Side-chain changes in a minibinder against a histidine phosphatase family protein

The binder covered a surface of this histidine phosphatase family protein made of helices and adjoining loops, where hydrophobic side chains lay among charged and polar ones. All structures and binding outcomes described here were computational predictions, and none was measured in an assay.

Target sequence: MDLLLVRHGVSEHNTSDVISGGTSNPNLSQAGVKQVEEVSKLIDNSKLDRVYASPLIRAKRTAQILTDFQKEIITDDRLREMNFGSWDGQHAEELKIKYPDAFDDLGTINSKYAEYAENGETFSQVADRVEEFLSEIQPDANDKTIMIVCHGFVIRSLIARWFKLKIEDVMTVRNVSFTELHFEKNDIERPRLMTFNRTEPLYYGLKR

Starting binder, 69 residues: EYDPKDLLKFLDLADDFLDKKGFSEKEEFEARRLFYEFFKKNSERALEFLDNASKDYTFDDLVYLVENQ

Structure prediction before any mutation:
Amino acid sequence: MDLLLVRHGVSEHNTSDVISGGTSNPNLSQAGVKQVEEVSKLIDNSKLDRVYASPLIRAKRTAQILTDFQKEIITDDRLREMNFGSWDGQHAEELKIKYPDAFDDLGTINSKYAEYAENGETFSQVADRVEEFLSEIQPDANDKTIMIVCHGFVIRSLIARWFKLKIEDVMTVRNVSFTELHFEKNDIERPRLMTFNRTEPLYYGLKR
Amino acid sequence: EYDPKDLLKFLDLADDFLDKKGFSEKEEFEARRLFYEFFKKNSERALEFLDNASKDYTFDDLVYLVENQ
């Protein structure tokens, strides 16, 4: 099975200080729509066997635009963004002032946030629910290319799980970035990493 | 070619229309694909069509009307 993990396009909350977790449903911004449209021109839909997405509108609409509406988008609740509990919908700068040890030097939420946020998911819990989903689809997908459009903390949680990394050592991926993995037949636990956090705008800018 | 605002409006209008129709998942997918092809050909006309579309259209009615635009 070949897996393409894609983070949704820039949302209305990504351009603001608002935390957008599993209980927030902001739409794509105009910039996000444009971003996804630019990348869609580079997608060969004939290479995609199935497309899954988080049911959150920012991810589902990214999947639709990215595939030029040519692929059925199958949603699953287990692909939702991390639920940040009581931190969902809050202003990150205010929380960073109150709980500075829950943020890294780039201002990104770390695993310690769950000590402060009521009803927040851990990174391990996010990885568990996505691996359950992958276990269900893999028997019919061993020889297929699967795209999943989801969220920054979902992809971060999975990479840390699969490669036995501390979450603090894994960056939050960019919007409309591609992370590519290969799974051997009937083995969901040991993927090989082909690409991590690739964006076509960065590729175009390098011109090598 | 179209403005990103028009695509956002298209997505909102398509969702609003289809959420009210009770179509199957397969019918919704085909309808969205047809709407989007129409939108790419003439975004202004597609937006007008979706904004005025009847709640009473069957899926077959919708396919016929869109294909004859």

In the starting model, the binder's first helix lay against target Gln30, Val33, Glu37, Arg61, Ile65 and Phe69. Its second helix met the target loop from Asp68 to Glu72. Each variant was made from the best design so far, initially this starting binder, and compared with it.

The first variant carried D60E and V66I, in the binder's fourth helix, where neither Asp60 nor Val66 made steady contact with the target. It was predicted to bind about as tightly as the starting design. The new residues also stayed clear of the target, which probably explained why these conservative changes mattered little. Neither was kept.

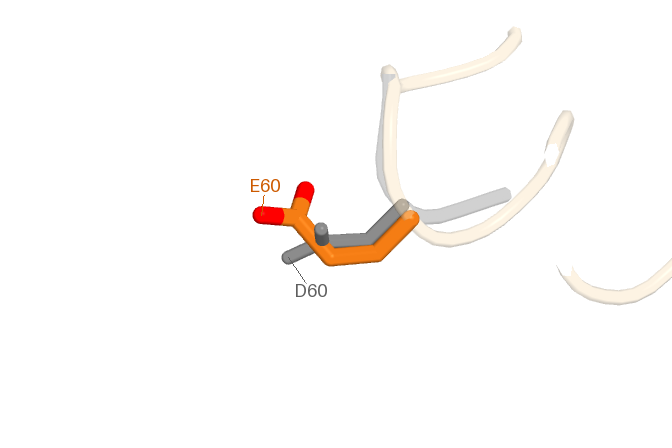
Binder change D60E, with the old side chain in gray and the new one in orange; target residues, blue in the close-ups, are too distant to appear here. These views use one predicted model apiece and draw its polar contacts as dashes; some don't hold up in repeat predictions, and the text doesn't count them.

The next variant combined L8F and E37S. Binder Leu8, in the first helix, rested against target Gln30 and Val33, while binder Glu37, in the second, only grazed target Gln70. The predicted call was weaker binding, and the pair was dropped. Phe8 added a contact with target Ser29, and Ser37 made no steady contact. Binder Leu7 lost target Ile65 and binder Phe10 lost target Phe69, although other contacts formed. The bulkier ring may have shifted the helix, but its effect was not separated from that of E37S.

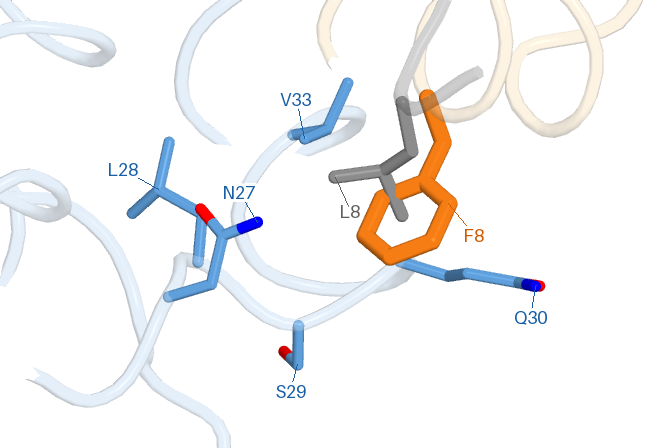
Binder change L8F beside target Ser29, Gln30 and Val33.

D12Y and D15E altered two first-helix aspartates, each of which formed a salt bridge with target Arg61. In the prediction, this variant seemed to bind far less strongly than the best design so far, and it was discarded. Tyr12 only brushed Arg61, Glu15 only brushed target Gln64, and the backbone hydrogen bond involving binder Leu11 and Arg61 disappeared. Glutamate preserved the charge without preserving the bridge, suggesting that side-chain length mattered as well.

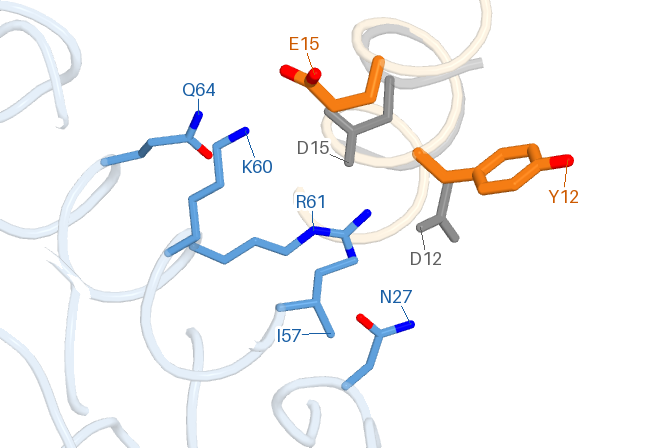
Binder changes D12Y and D15E near target Arg61 and Gln64.

L8F was then paired with D12V, replacing the leucine on target Gln30 and Val33 and one partner of target Arg61. Predicted binding deteriorated sharply, and neither change was retained. Phe8 again reached target Ser29, while Val12 had no steady contact. The drop exceeded that of the earlier L8F variant, consistent with a cost for removing the salt bridge.

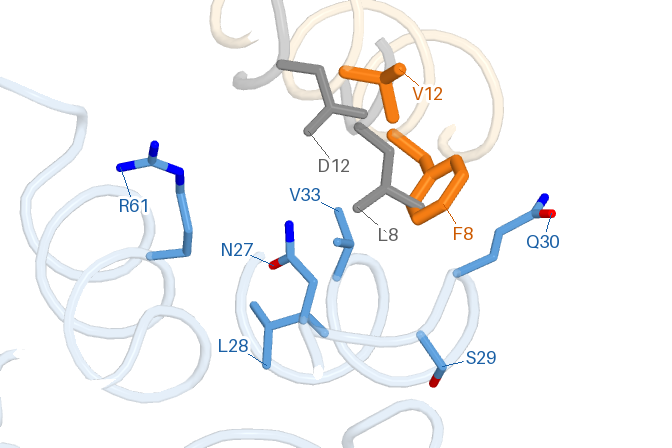
Binder changes L8F and D12V with target Ser29, Gln30, Val33 and Arg61.

Another variant combined K5Q, L8F, F10L and E25Y. Binder Lys5 and Leu8 touched target Gln30, Leu8 also touched Val33, and Phe10 lay on target Phe69. Binder Glu25, in the second helix, sat near the like charge of target Glu72. The variant was predicted to bind far less tightly and was set aside. Gln5 kept Gln30, and Tyr25 met Glu72 and hydrogen-bonded to the backbone of target Ile73. However, Phe8 lacked the Val33 contact, Leu10 had no steady partner, and binder Arg33 lost target Gln70. Removing the charge repulsion apparently did not offset the other changes.

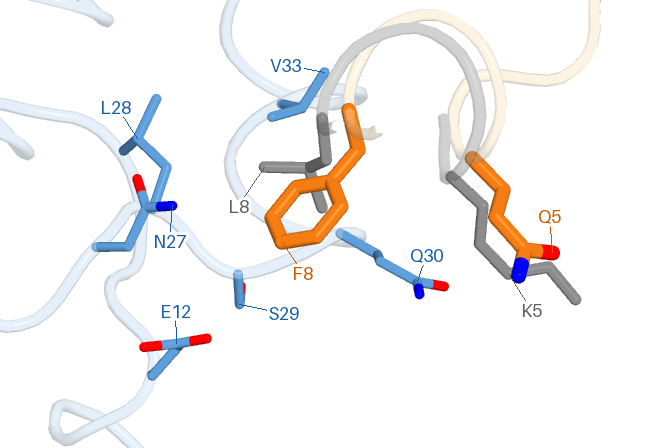
Binder changes K5Q and L8F near target Ser29, Gln30 and Val33.

K5L, L11I, E25Q and F29N came next. Besides Lys5 at target Gln30 and Glu25 near target Glu72, these replaced binder Leu11, which lay against target Arg61 and Phe69, and binder Phe29, which spanned target Gln70, Lys71 and Glu72. The computed verdict was much weaker binding, and the set was rejected. Leu5 kept Gln30, Gln25 grazed Glu72, and Asn29 retained only Glu72. Ile11 gained target Ile65 but lacked the backbone hydrogen bond with Arg61. Poorer coverage of the loop and a β-branched residue in the helix were both plausible causes.

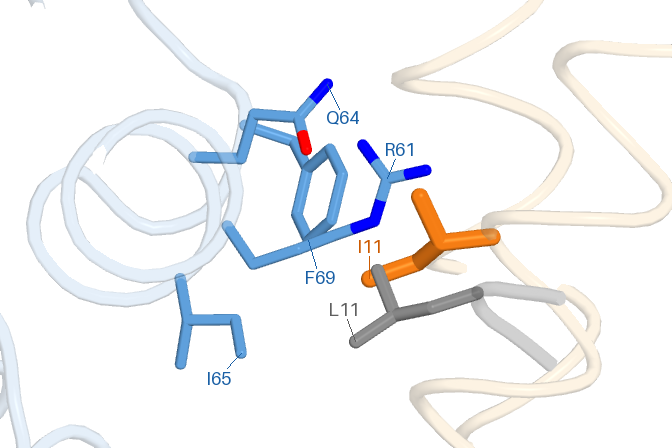
Binder change L11I among target Arg61, Gln64, Ile65 and Phe69.

L11Q and K40Q replaced the binder leucine against target Arg61 and Phe69 and the second-helix lysine that formed a salt bridge with target Asp68. This variant appeared in the modelling to bind far less strongly and was not kept. It had no reliable placement on the target, so new contacts could not be read. A polar amide in a hydrophobic site, the removal of a charge partner, or both may have been responsible.

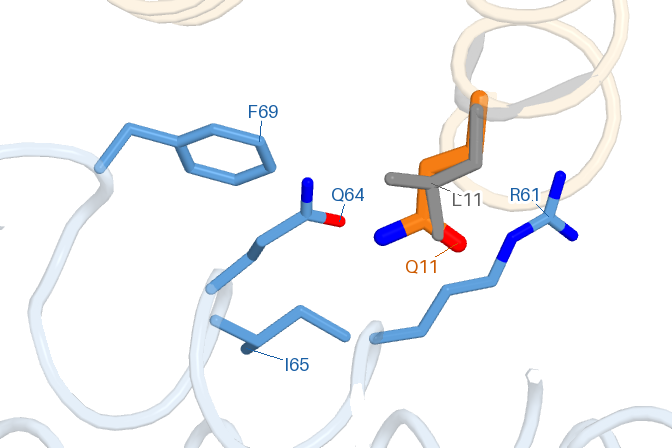
Binder change L11Q, laid onto the earlier design's pose, with target Arg61, Ile65 and Phe69.

L8M, E25L, F29W and Y36L changed the binder residues facing target Val33, Glu72 and the Gln70 to Glu72 stretch, together with binder Tyr36, which lay on target Asp68 and Phe69 and hydrogen-bonded to Asp68. Expected binding fell steeply, and the changes were dropped. The model found no dependable pose, leaving no contacts to explain the result. Leucine lacks both the ring and the hydroxyl of tyrosine, but that was only one candidate cause.

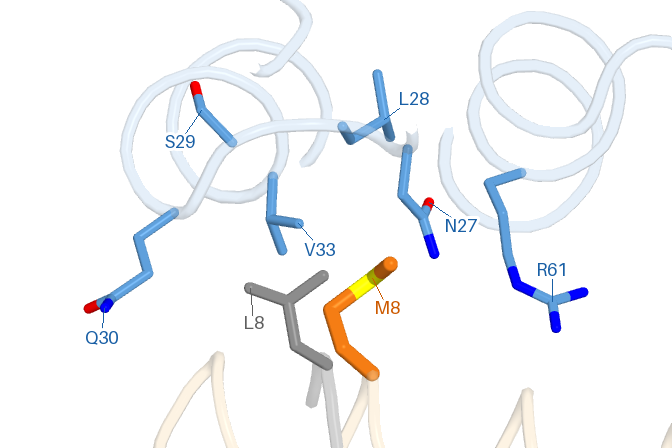
Binder change L8M near target Gln30, Val33 and Arg61.

E25S and F29M replaced the binder glutamate near target Glu72 and the ring across target Gln70 to Glu72. The variant was predicted to bind less tightly and was not carried forward. Ser25 hydrogen-bonded to Glu72, but Met29 did not contact Gln70, and binder Leu7 lost target Val33 and Glu37. A flexible chain may have covered this loop less well than a flat ring.

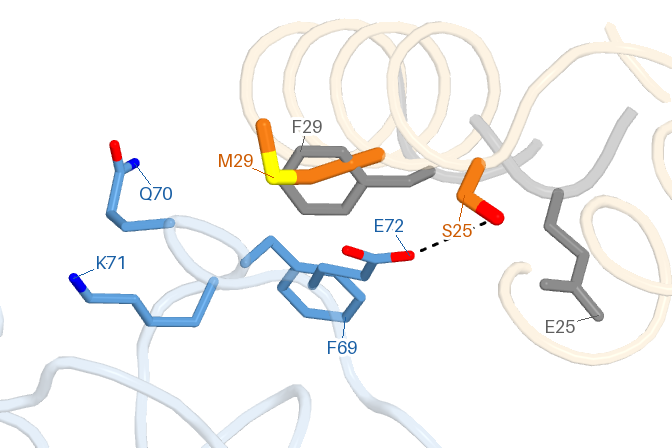
Binder changes E25S and F29M beside target Gln70, Lys71 and Glu72.

Y2H and K26H were introduced together. Binder Tyr2, in the N-terminal loop, touched and hydrogen-bonded to target Glu37, while binder Lys26, in the second helix, had no steady contact. The predicted call was stronger binding, and this became the best design so far. His2 preserved both interactions with Glu37, and His26 formed a hydrogen bond with target Glu72, although binder Tyr36 lost its bond to target Asp68. Histidine can donate a hydrogen bond to a carboxylate, and the added link may have helped, but neither change was tested alone.

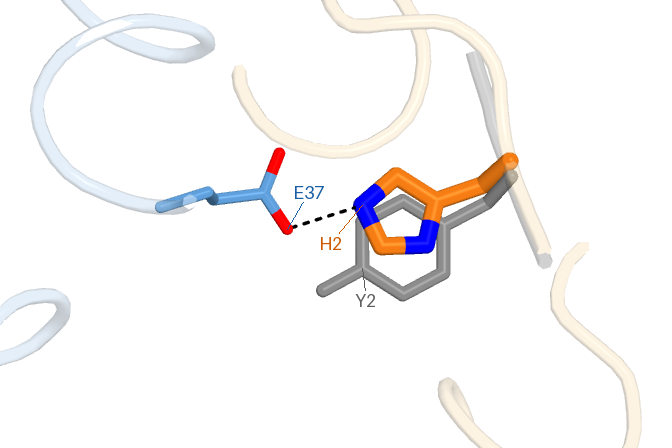
Binder change Y2H beside target Glu37.

On this new background, F10M, H26E, Y36E and E37Y were combined. Binder Phe10 and Tyr36 lay on target Phe69, with Tyr36 also on Asp68, and His26 bonded to target Glu72. Binder Glu37 now hydrogen-bonded to target Gln70 while sitting near Asp68. The variant seemed, by prediction, to bind far less strongly and was discarded. Its position on the target was uncertain, but new carboxylates facing Asp68 and Glu72 could well have been repelled.

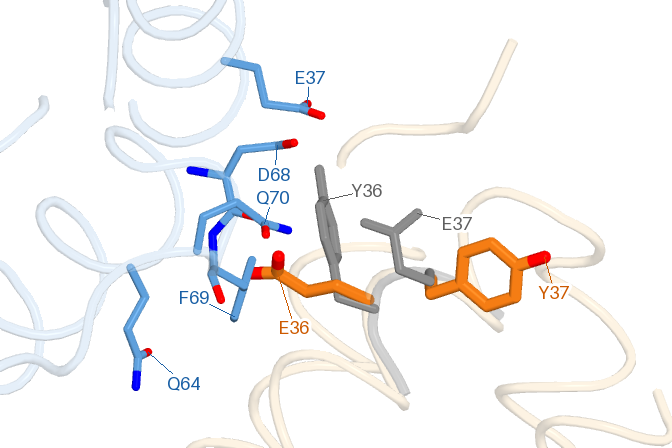
Binder changes Y36E and E37Y, laid onto the earlier design's pose, with target Asp68, Phe69 and Gln70.

H2F, L8T, L11I and F29L followed. Binder His2 bonded to target Glu37, Leu8 touched target Leu28, Gln30 and Val33, Leu11 met target Arg61 and Phe69, and Phe29 covered target Gln70 to Glu72. Modelled binding worsened greatly, and none was retained. Phe2 touched Glu37 without a hydrogen bond, Thr8 only skimmed Val33, and Leu29 missed Gln70. Ile11 again gained Ile65 but lacked the backbone bond. These losses probably added up.

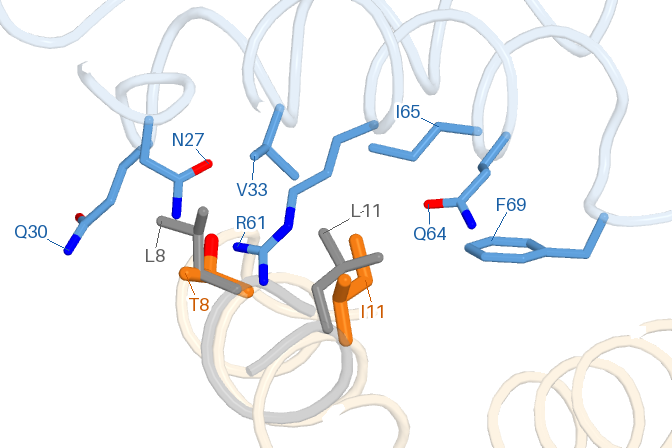
Binder changes L8T and L11I with target Val33, Arg61, Ile65 and Phe69.

R32A and Y36L shortened two second-helix residues. Binder Arg32 lightly touched target Gln64 and Phe69, and Tyr36 rested on target Asp68 and Phe69. The variant was predicted to bind far less tightly and was rejected. As with both earlier replacements of Tyr36, no trustworthy pose emerged. That pattern suggested a need for the tyrosine, although other changes always accompanied its removal.

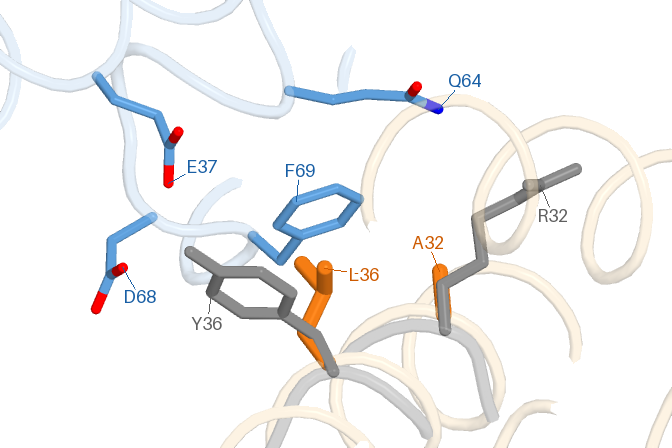
Binder changes R32A and Y36L, laid onto the earlier design's pose, near target Gln64, Asp68 and Phe69.

D15S and F29L replaced a binder salt-bridge partner of target Arg61 and the ring over target Gln70 to Glu72. The computed verdict was much weaker binding, and both were dropped. Ser15 made only glancing contact with Arg61, Leu29 again missed Gln70, and binder Leu7 and Phe10 lost target Ile65 and Phe69, respectively. Each helix had probably lost an anchor.

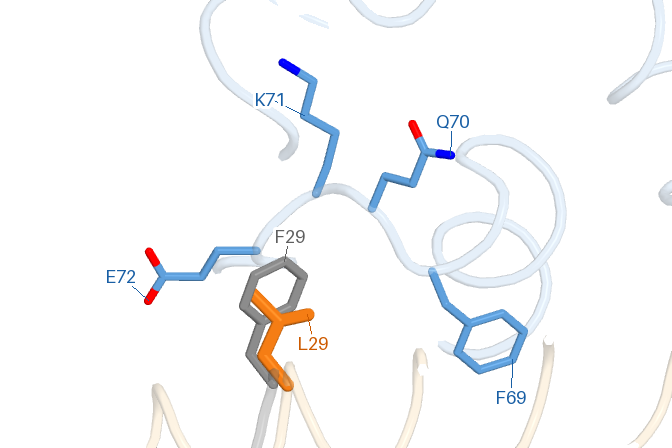
Binder change F29L beside target Gln70, Lys71 and Glu72.

F10L, L11M, F17L and A31V were made together. Binder Phe10 touched target Phe69, Leu11 met target Arg61 and Phe69, and neither Phe17 nor Ala31 had steady target contact. This variant appeared in the prediction to bind more strongly, and all four changes were kept. Met11 preserved the backbone bond and packing of leucine while extending to target Gln64 and Ile65. Leu10, Leu17 and Val31 made no steady contact, but binder Leu7 reached Phe69 and Tyr36 regained its bond to target Asp68. The long, unbranched methionine plausibly filled the site better, though its contribution was not isolated.

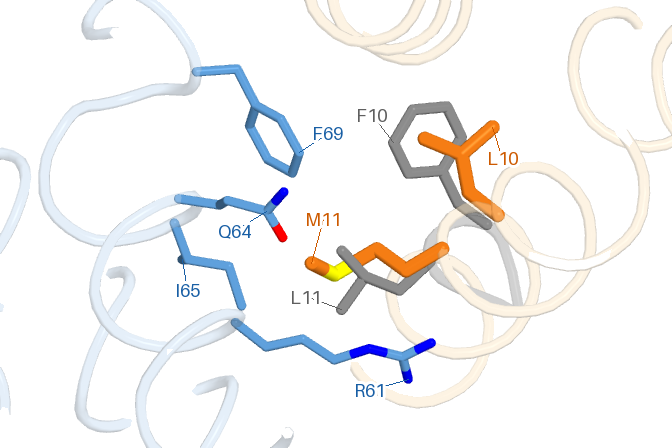
Binder changes F10L and L11M with target Arg61, Gln64, Ile65 and Phe69.

The best design overall carried Y2H, F10L, L11M, F17L, K26H and A31V. It was predicted to bind better than the starting design, with a confidently modelled interface.

Final binder: EHDPKDLLKLMDLADDLLDKKGFSEHEEFEVRRLFYEFFKKNSERALEFLDNASKDYTFDDLVYLVENQ

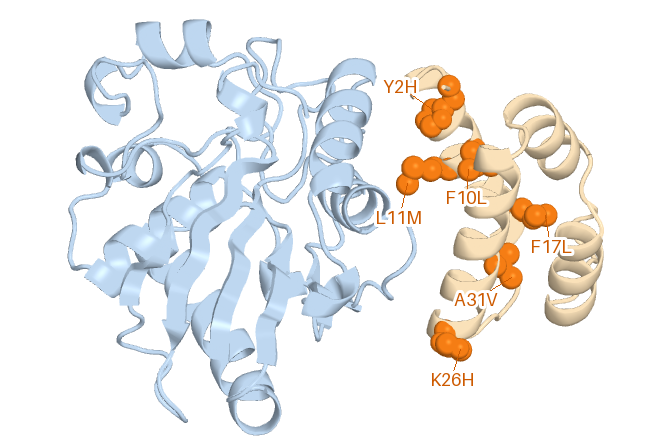
The whole final complex, with the target in pale blue, the binder in pale orange and side chains that differ from the start as orange spheres.

Although changes were always tested in groups, the predictions favored a hydrophobic center on the binder's first helix: Leu7 and Leu8 against target Val33, and Met11 against target Ile65 and Phe69. Position 10 did not need a ring in that setting. They also favored binder Asp12 and Asp15 for target Arg61, and hydrogen-bond donors at binder positions 2 and 26 for target Glu37 and Glu72. Along the target loop, they favored binder Phe29 across Gln70 to Glu72, Tyr36 on Asp68 and Phe69, and Lys40 opposite Asp68. They disfavored variants that replaced Leu8, either aspartate, Phe29 or Tyr36, put a β-branched or polar residue at position 11, or added negative charge facing the acidic loop.